Mutating a nanobody against a LysR-type helix-turn-helix protein

A tyrosine on one of the target's helices stands out in this site, amid a mix of charged and nonpolar residues. The target is an HTH lysR-type domain-containing protein from Pedobacter quisquiliarum, possibly just one domain of it, and the binder is a nanobody (VHH). Every structure here is predicted, and every verdict on binding is computed from those structures rather than measured.

Target sequence: MPPIKSITLNIHQLEHIIALDRFKNLSKAAEYCYVAEATLNTTIKKLEVQLGIVLFTRVQKHVYTTDAGAEIIVEAKKIVEQSEVLVATAKKIKSNLTAQAKVLADQTLV

Starting nanobody: QVQLVETGGGLVQPGGSLRLSCTASGFTVDFYNMTWYRQAPGKQRELVAVIRSSGSSTNYTDSVRGRFTISRDNTKNMVYLQMNSLKPEDTAVYYCNVGFRDSWGQGTQVTVSS

Co-folded model of the target and the binder:
């Protein structure tokens, strides 16, 4: 059994499983994620192998999230939301640093 | 906190145009995926358009591709849906949303009928 500690997660992989859970349809999830349907399916299957957990099943062309998948997706949503917070925080810091650099440059020009 | 207010809906004839606006407060729209959904009577809410935070790439459901355009204005903190060549099938309540949040506003009604 591969150790879970060695799993490398990508934010886009997490977005893909969250989108598939939201839309329950590969085509609509792929449209949201701006990727080909085949790419979305491959990415999700690779993540399932890495985790050792089946996240989704398909019954008569409908996509269903497994109970285990639902638990994983709860955590995936927290990670994606926090990554959005990180980016927003970085923008605010960059804006403050740019404003401070301009003030200092103006003060040193005599 | 986070608020999204949809405006710009109305009654329009087939072939007409409308521009929907989504006013955001409590966050800045340019760093989040922003989405328009719609819900026709008796149907589930469906994806219409998305504008992604990275690269500002857009995508659309097939039934509106080429007729609708999603955009955003970071200076006004707004997201728009320009709807051209409207059809009766476009009649629905339209909602905007941020990321995968589960909170929804009142939406704005679009009615396309002759």
């Amino acid at each position: 059994m591969p150790p879970i500690k060695s799993i490398t997660l990508n934010i886009h992989q997490l977005e893909h499983i969250i989108a598939l859970d939201r839309f329950k349809n590969l085509s609509k999830a792929a449209e949201y994620c701006y990727v080909a349907e085949a790419t979305l399916n491959t990415t999700i299957k690779k993540l399932e192998v890495q985790l050792g957990i089946v996240l989704f099943t398909r019954v008569q062309k409908h996509v269903y999230t497994t109970d285990a998948g639902a638990e994983i997706i709860v955590e995936a949503k927290k990670i994606v939301e926090q990554s959005e917070v990180l980016v927003a925080t970085a923008k605010k810091i960059k804006s403050n640093l740019t404003a401070q650099a301009k003030v200092l440059a103006d003060q040193t020009l005599v | 906190q986070v608020q999204l207010v949809e405006t710009g809906g109305g009654l329009v004839q087939p072939g007409g145009s409308l521009r929907l606006s989504c006013t955001a407060s409590g966050f800045t729209v340019d760093f989040y995926n922003m989405t328009w959904y719609r819900q026709a009577p008796g149907k589930q809410r469906e994806l219409v358009a998305v504008i992604r935070s990275s690269g500002s790439s857009t995508n659309y459901t097939d039934s509106v591709r080429g007729r609708f355009t999603i955009s955003r204005d970071n200076t006004k903190n707004m997201v728009y849906l320009q709807m051209n060549s409207l059809k009766p099938e476009d009649t629905a309540v339209y909602y905007c949303n941020v990321g995968f949040r589960d909170s929804w506003g009142q939406g704005t009604q679009v009615t396309v009928s002759s």

Numbering runs sequentially along each chain, without an antibody scheme. In the starting model, the binder's Thr35, Leu47 and Val50 gather around that tyrosine, target Tyr32. Each mutant is made from the current lead, the best design so far, and compared with it.

1. Q: Binder Arg52, in CDR2, forms a salt bridge with target Glu15 and a hydrogen bond to the backbone of target Tyr32. What does R52W do? A: It is expected to hurt. The mutant has no reliable binding pose. Tryptophan is bulky and uncharged, so it probably cannot replace arginine's pairing with the glutamate.

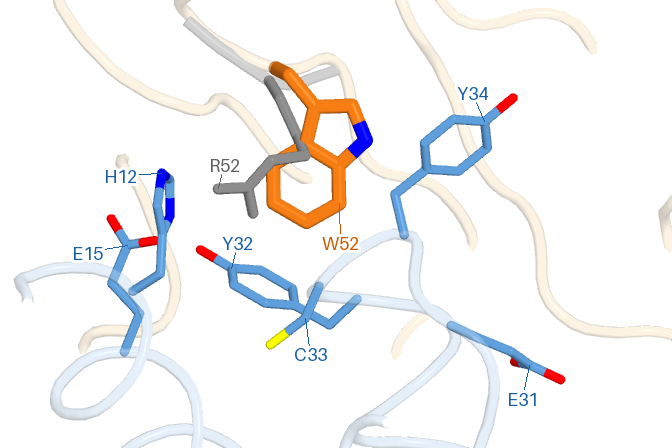
R52W laid onto the earlier pose near target Glu15, Tyr32 and Tyr34, with the old side chain gray, the new one orange and target residues blue. Each close-up shows one of several predicted models, with close polar atoms joined by dashes; the description keeps to bonds found in a majority of the models.

2. Q: In CDR3, binder Arg101 makes salt bridges with target Glu81 and Glu84. How does R101N fare? A: The predicted effect is negative, and the complex becomes uncertain. Asparagine cannot form salt bridges, though this mutant alone does not establish that as the cause.

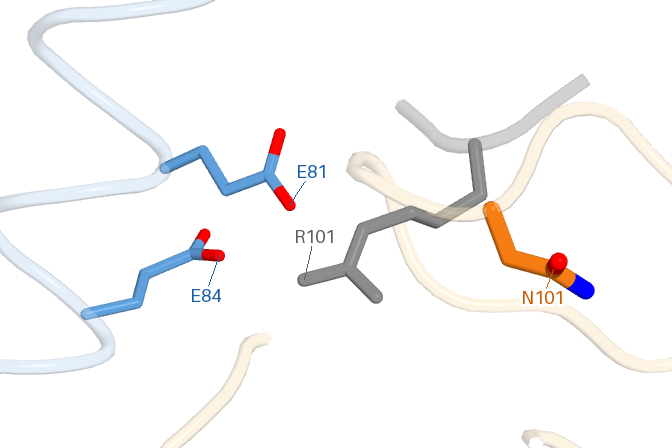
R101N overlaid on the earlier pose, with target Glu81 and Glu84.

3. Q: What if R101Y puts an aromatic ring in place of the same arginine, the partner of target Glu81 and Glu84? A: This is also expected to hurt. No dependable pose emerges, so there are no new contacts to explain the result.

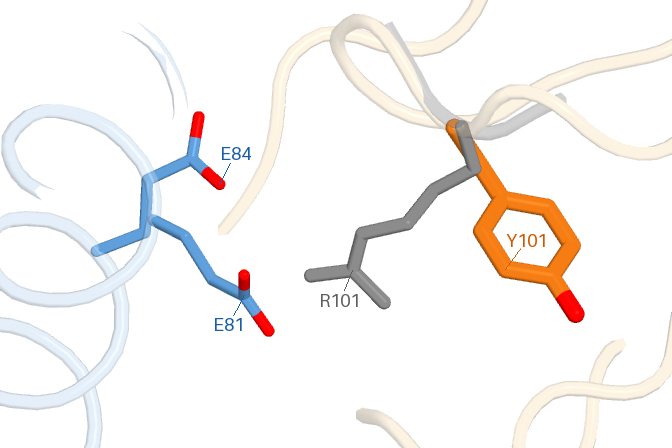
R101Y beside target Glu81 and Glu84.

4. Q: Binder Asp102, also in CDR3, forms a salt bridge with target Arg22. What follows from D102N? A: The predicted effect is negative, with no convincing placement of the nanobody. Asparagine keeps aspartate's size but loses its charge, which suggests that the charge matters opposite Arg22.

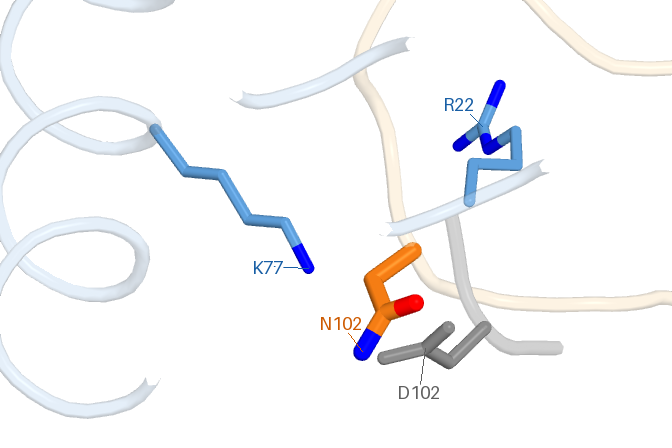
D102N with target Arg22 and Lys77.

5. Q: Binder Gly99 in CDR3 only brushes target Tyr32 and Glu84. What happens when G99Q gives it a side chain? A: The mutation is expected to hurt, and the pose becomes unreliable. There may be no room for glutamine, or the loop may need a backbone shape that glycine adopts more easily.

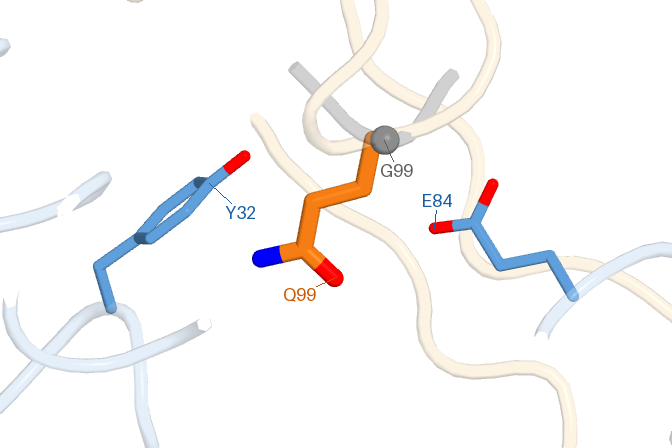
G99Q near target Tyr32 and Glu84.

6. Q: R101S replaces binder Arg101, still paired with target Glu81 and Glu84, with a small polar residue. Which way does the prediction move? A: The predicted effect is positive, and this mutant becomes the current lead. The backbone of Ser101 hydrogen-bonds to target Arg22. Elsewhere, binder Asn33 gains a hydrogen bond to target Glu15, binder Thr61 gains one to target Lys28, and binder Arg52 now rests against target Tyr34. The arginine's salt bridges are therefore dispensable in the model. Since asparagine and tyrosine bring no such gain, serine's small size may be what lets the interface settle.

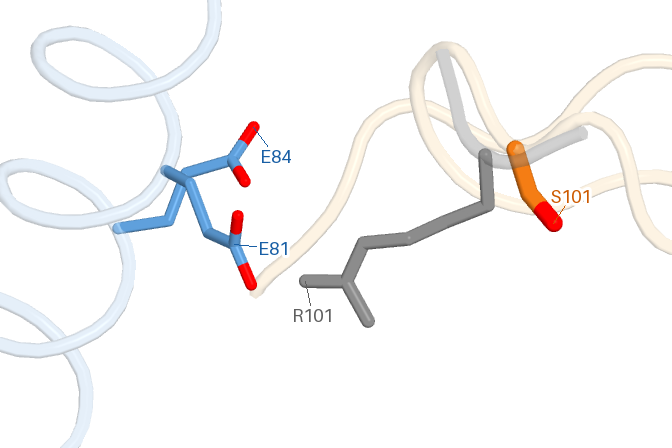
R101S alongside target Glu81 and Glu84.

7. Q: Binder Phe100 in CDR3 lies against target Glu15, Ile18, Ala19, Arg22 and Tyr32, and its backbone hydrogen-bonds to Arg22. What is the effect of adding a hydroxyl with F100Y? A: It is expected to hurt badly, leaving no trustworthy pose. The ring seems to occupy a snug, partly nonpolar pocket, where a hydroxyl could clash or be buried without a partner.

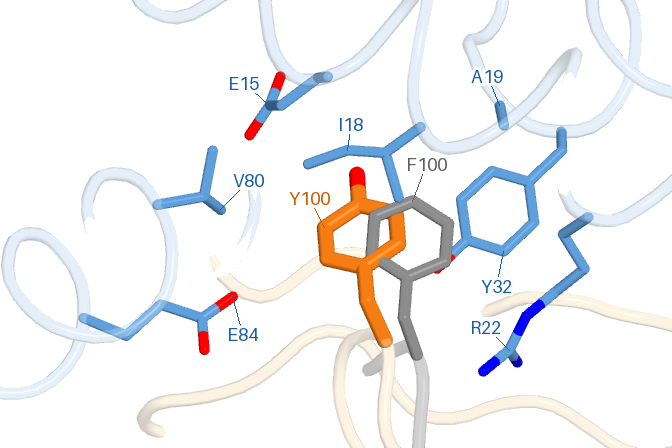
F100Y among target Glu15, Ile18, Ala19, Arg22, Tyr32, Val80 and Glu84.

8. Q: In the current lead, binder Arg52 pairs with target Glu15, bonds to the target's Tyr32 backbone and leans on its Cys33 and Tyr34. How does R52N compare? A: The predicted effect is strongly negative, and the model cannot place the binder with confidence. Taken with the tryptophan mutant, this suggests the position needs arginine's combination of reach, positive charge and hydrogen-bond donors.

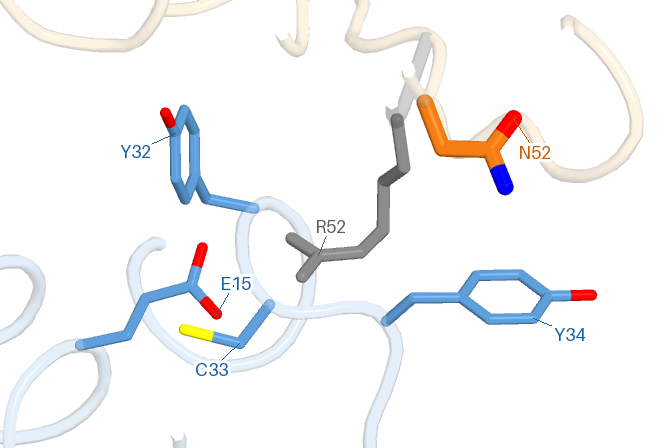
R52N superimposed on the earlier pose, with target Glu15, Tyr32, Cys33 and Tyr34.

9. Q: Binder Thr58 in CDR2 makes only glancing contact with target Tyr34. What comes of T58I? A: It is expected to hurt, and no firm pose is found. So faint a contact does not explain this; the threonine's hydroxyl may support the nanobody's own structure.

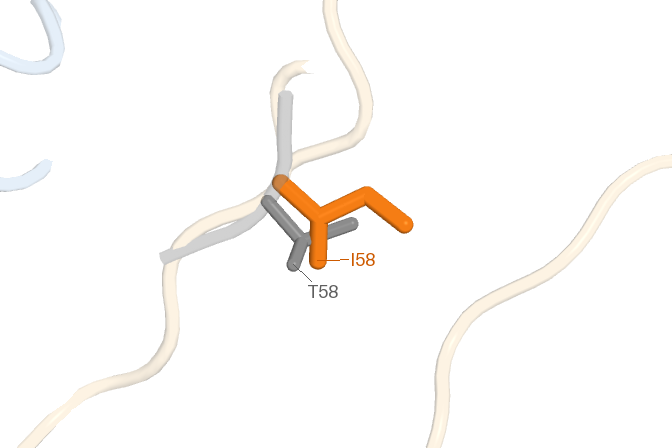
T58I, with no target residue close enough to be drawn.

10. Q: Binder Phe31 in CDR1 sits against target Ala88 and Lys91. What does F31Y change? A: The predicted effect is about neutral, and the current lead stays. Tyr31 touches the same residues, so the added hydroxyl apparently neither gains a useful partner nor gets in the way.

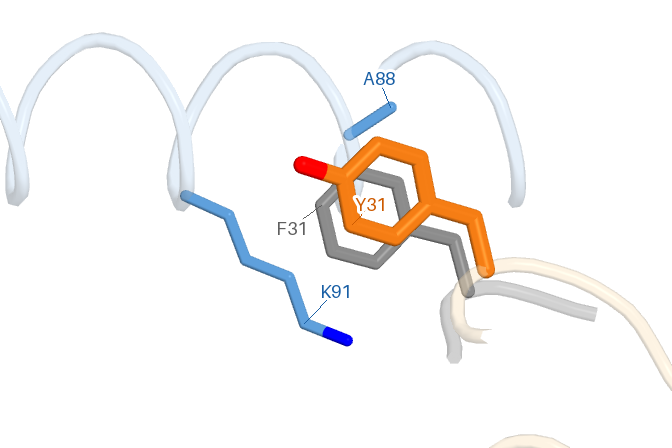
F31Y next to target Ala88 and Lys91.

11. Q: Binder Asn33 in CDR1 hydrogen-bonds to target Glu15 and Tyr32 and also presses against that tyrosine. Where does N33G leave the design? A: The mutation is expected to hurt a great deal, and the pose is no longer dependable. Removing the amide probably strips polar contacts from the heart of the site, and glycine may also loosen the loop.

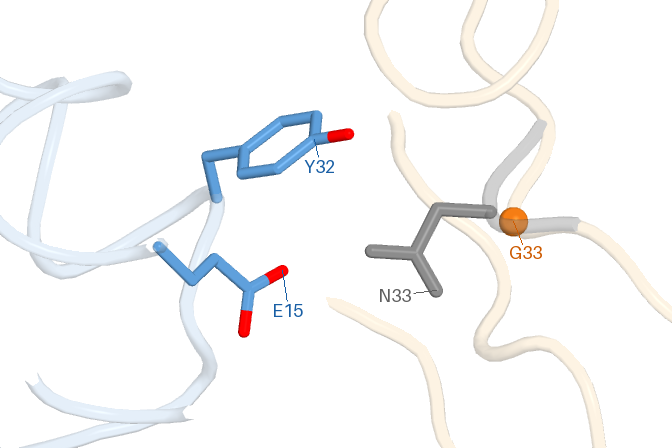
N33G placed on the earlier pose, with target Glu15 and Tyr32.

12. Q: F31D swaps the binder ring that rests on target Ala88 and Lys91 for a short acidic side chain. What is the result? A: It is expected to help, and the mutant becomes the current lead. Asp31 keeps contact with Ala88 and forms a salt bridge with Lys91, and the binder's neighbouring Asp30 now pairs with that lysine too. Well-placed negative charge seems to suit Lys91 better than a ring does.

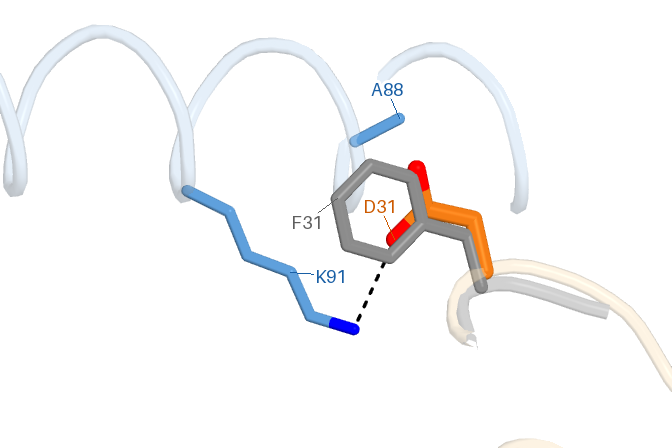
F31D with target Ala88 and Lys91.

13. Q: Binder Asp31 now touches target Ala88 and pairs with target Lys91. How does the longer acid of D31E fare? A: The predicted effect is negative. Glu31 only grazes Ala88, and its salt bridge is missing. The extra methylene probably carries the carboxylate out of position, so geometry counts as well as charge.

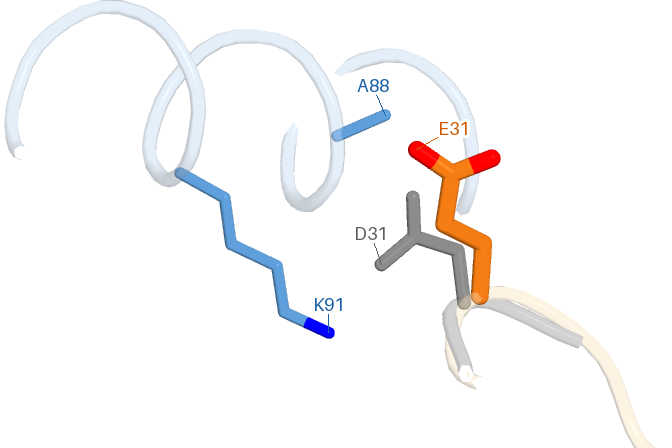
D31E near target Ala88 and Lys91.

14. Q: Binder Ser101 hydrogen-bonds through its backbone to target Arg22. What happens when S101R restores the starting residue in the current lead? A: The predicted effect is large and negative, with no credible pose. This agrees with the earlier mutants at this position: a larger side chain may keep CDR3 from settling against Arg22, even one that could reach the target's glutamates.

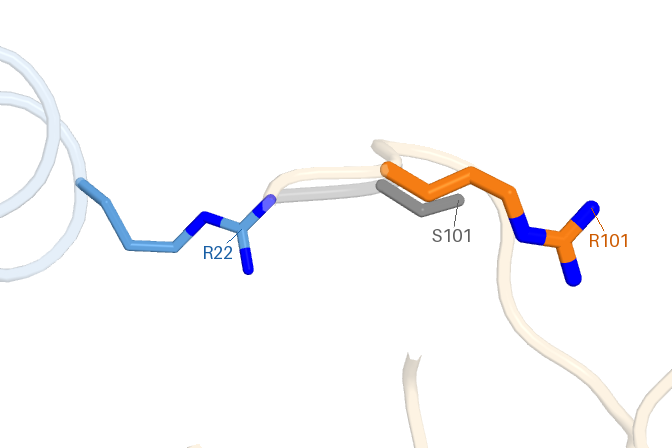
S101R beside target Arg22.

15. Q: Binder Ser53 in CDR2 has no consistent contact with the target. What does S53K do? A: It is expected to help, and this mutant takes over as the current lead. Lys53 forms a salt bridge with target Glu84, one of the former partners of binder Arg101. The long, positive side chain likely adds an attraction that serine could not supply, without crowding CDR3.

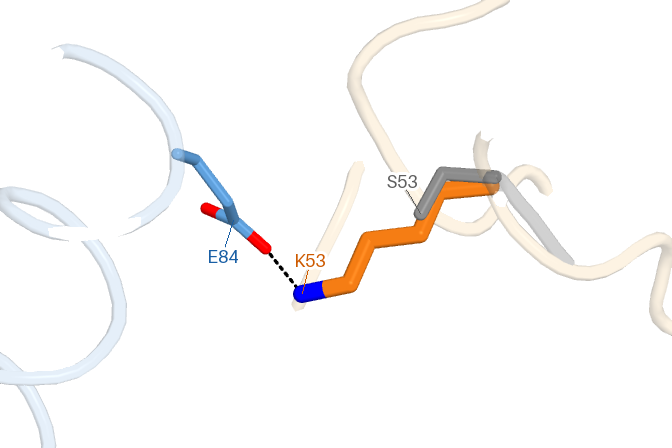
S53K with target Glu84.

16. Q: Next door, binder Ser54 hydrogen-bonds to target Lys91. What is the outcome of S54G? A: The mutation is expected to hurt severely, and the binder's placement becomes uncertain. Losing the hydroxyl may remove the link to Lys91, and glycine may make CDR2 too flexible; this mutant cannot separate those explanations.

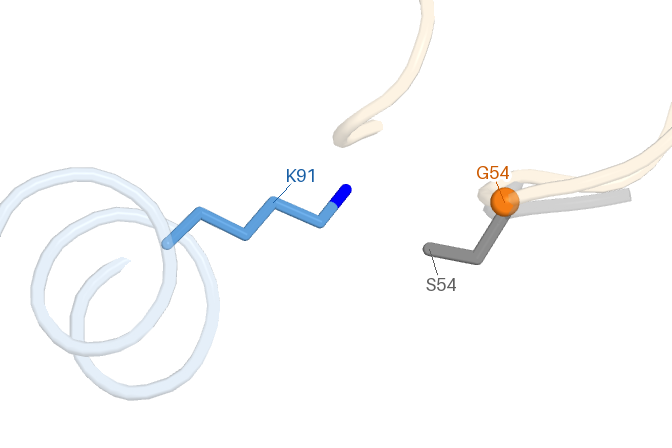
S54G laid over the earlier pose, with target Lys91.

17. Q: Binder Thr58 still just skims target Tyr34. How does T58I fare now that the current lead carries Asp31 and Lys53? A: The predicted effect is strongly negative, again without a reliable pose. The contacts offer no explanation, but the same direction in both backgrounds suggests that isoleucine is a poor fit here.

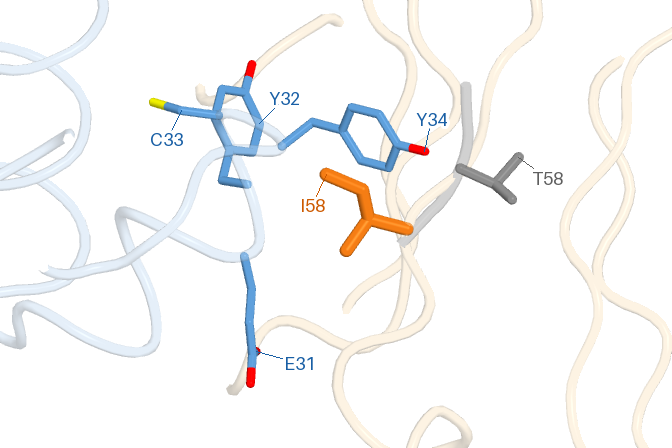
T58I set on the earlier pose, with target Glu31, Tyr32, Cys33 and Tyr34.

The best design overall is the lead from mutant 15, which carries F31D+S53K+R101S. It is predicted to be far better than the starting nanobody, although confidence in its modelled interface is only moderate.

Final nanobody: QVQLVETGGGLVQPGGSLRLSCTASGFTVDDYNMTWYRQAPGKQRELVAVIRKSGSSTNYTDSVRGRFTISRDNTKNMVYLQMNSLKPEDTAVYYCNVGFSDSWGQGTQVTVSS

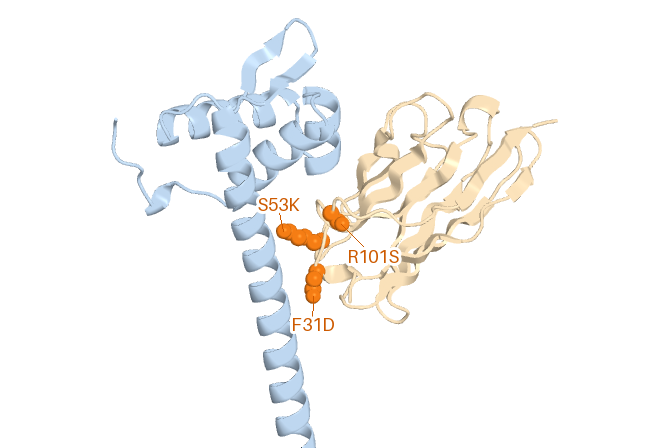
The whole final complex, with the target pale blue, the binder pale orange and the side chains that differ from the start as orange spheres.

What does this target want from a binder? At the centre, the predictions favor phenylalanine at binder position 100, against target Ile18, Ala19 and Tyr32, with Arg52 and Asn33 of the binder meeting target Glu15 and Tyr32. They favor a negative charge at binder position 102 for target Arg22, a small serine at 101 and glycine at 99. The binder's Thr35, Tyr37, Leu47 and Val50 cover target Phe23 and Tyr32 between them, though no mutant tests their importance.

Along the target helix bearing Glu84 and Lys91, the predictions favor complementary charges at the right reach: binder Lys53 for Glu84, and binder Asp31 for Lys91, joined by Asp30 and a hydrogen bond from Ser54. They disfavor a hydroxyl on the ring at binder position 100, larger residues at 99 or 101, neutral replacements at 52 or 102, glycine at 33 or 54, isoleucine at 58, and lengthening the acid at 31. Salt bridges alone are an incomplete guide, since the modelled interface improves when those of Arg101 are given up for serine.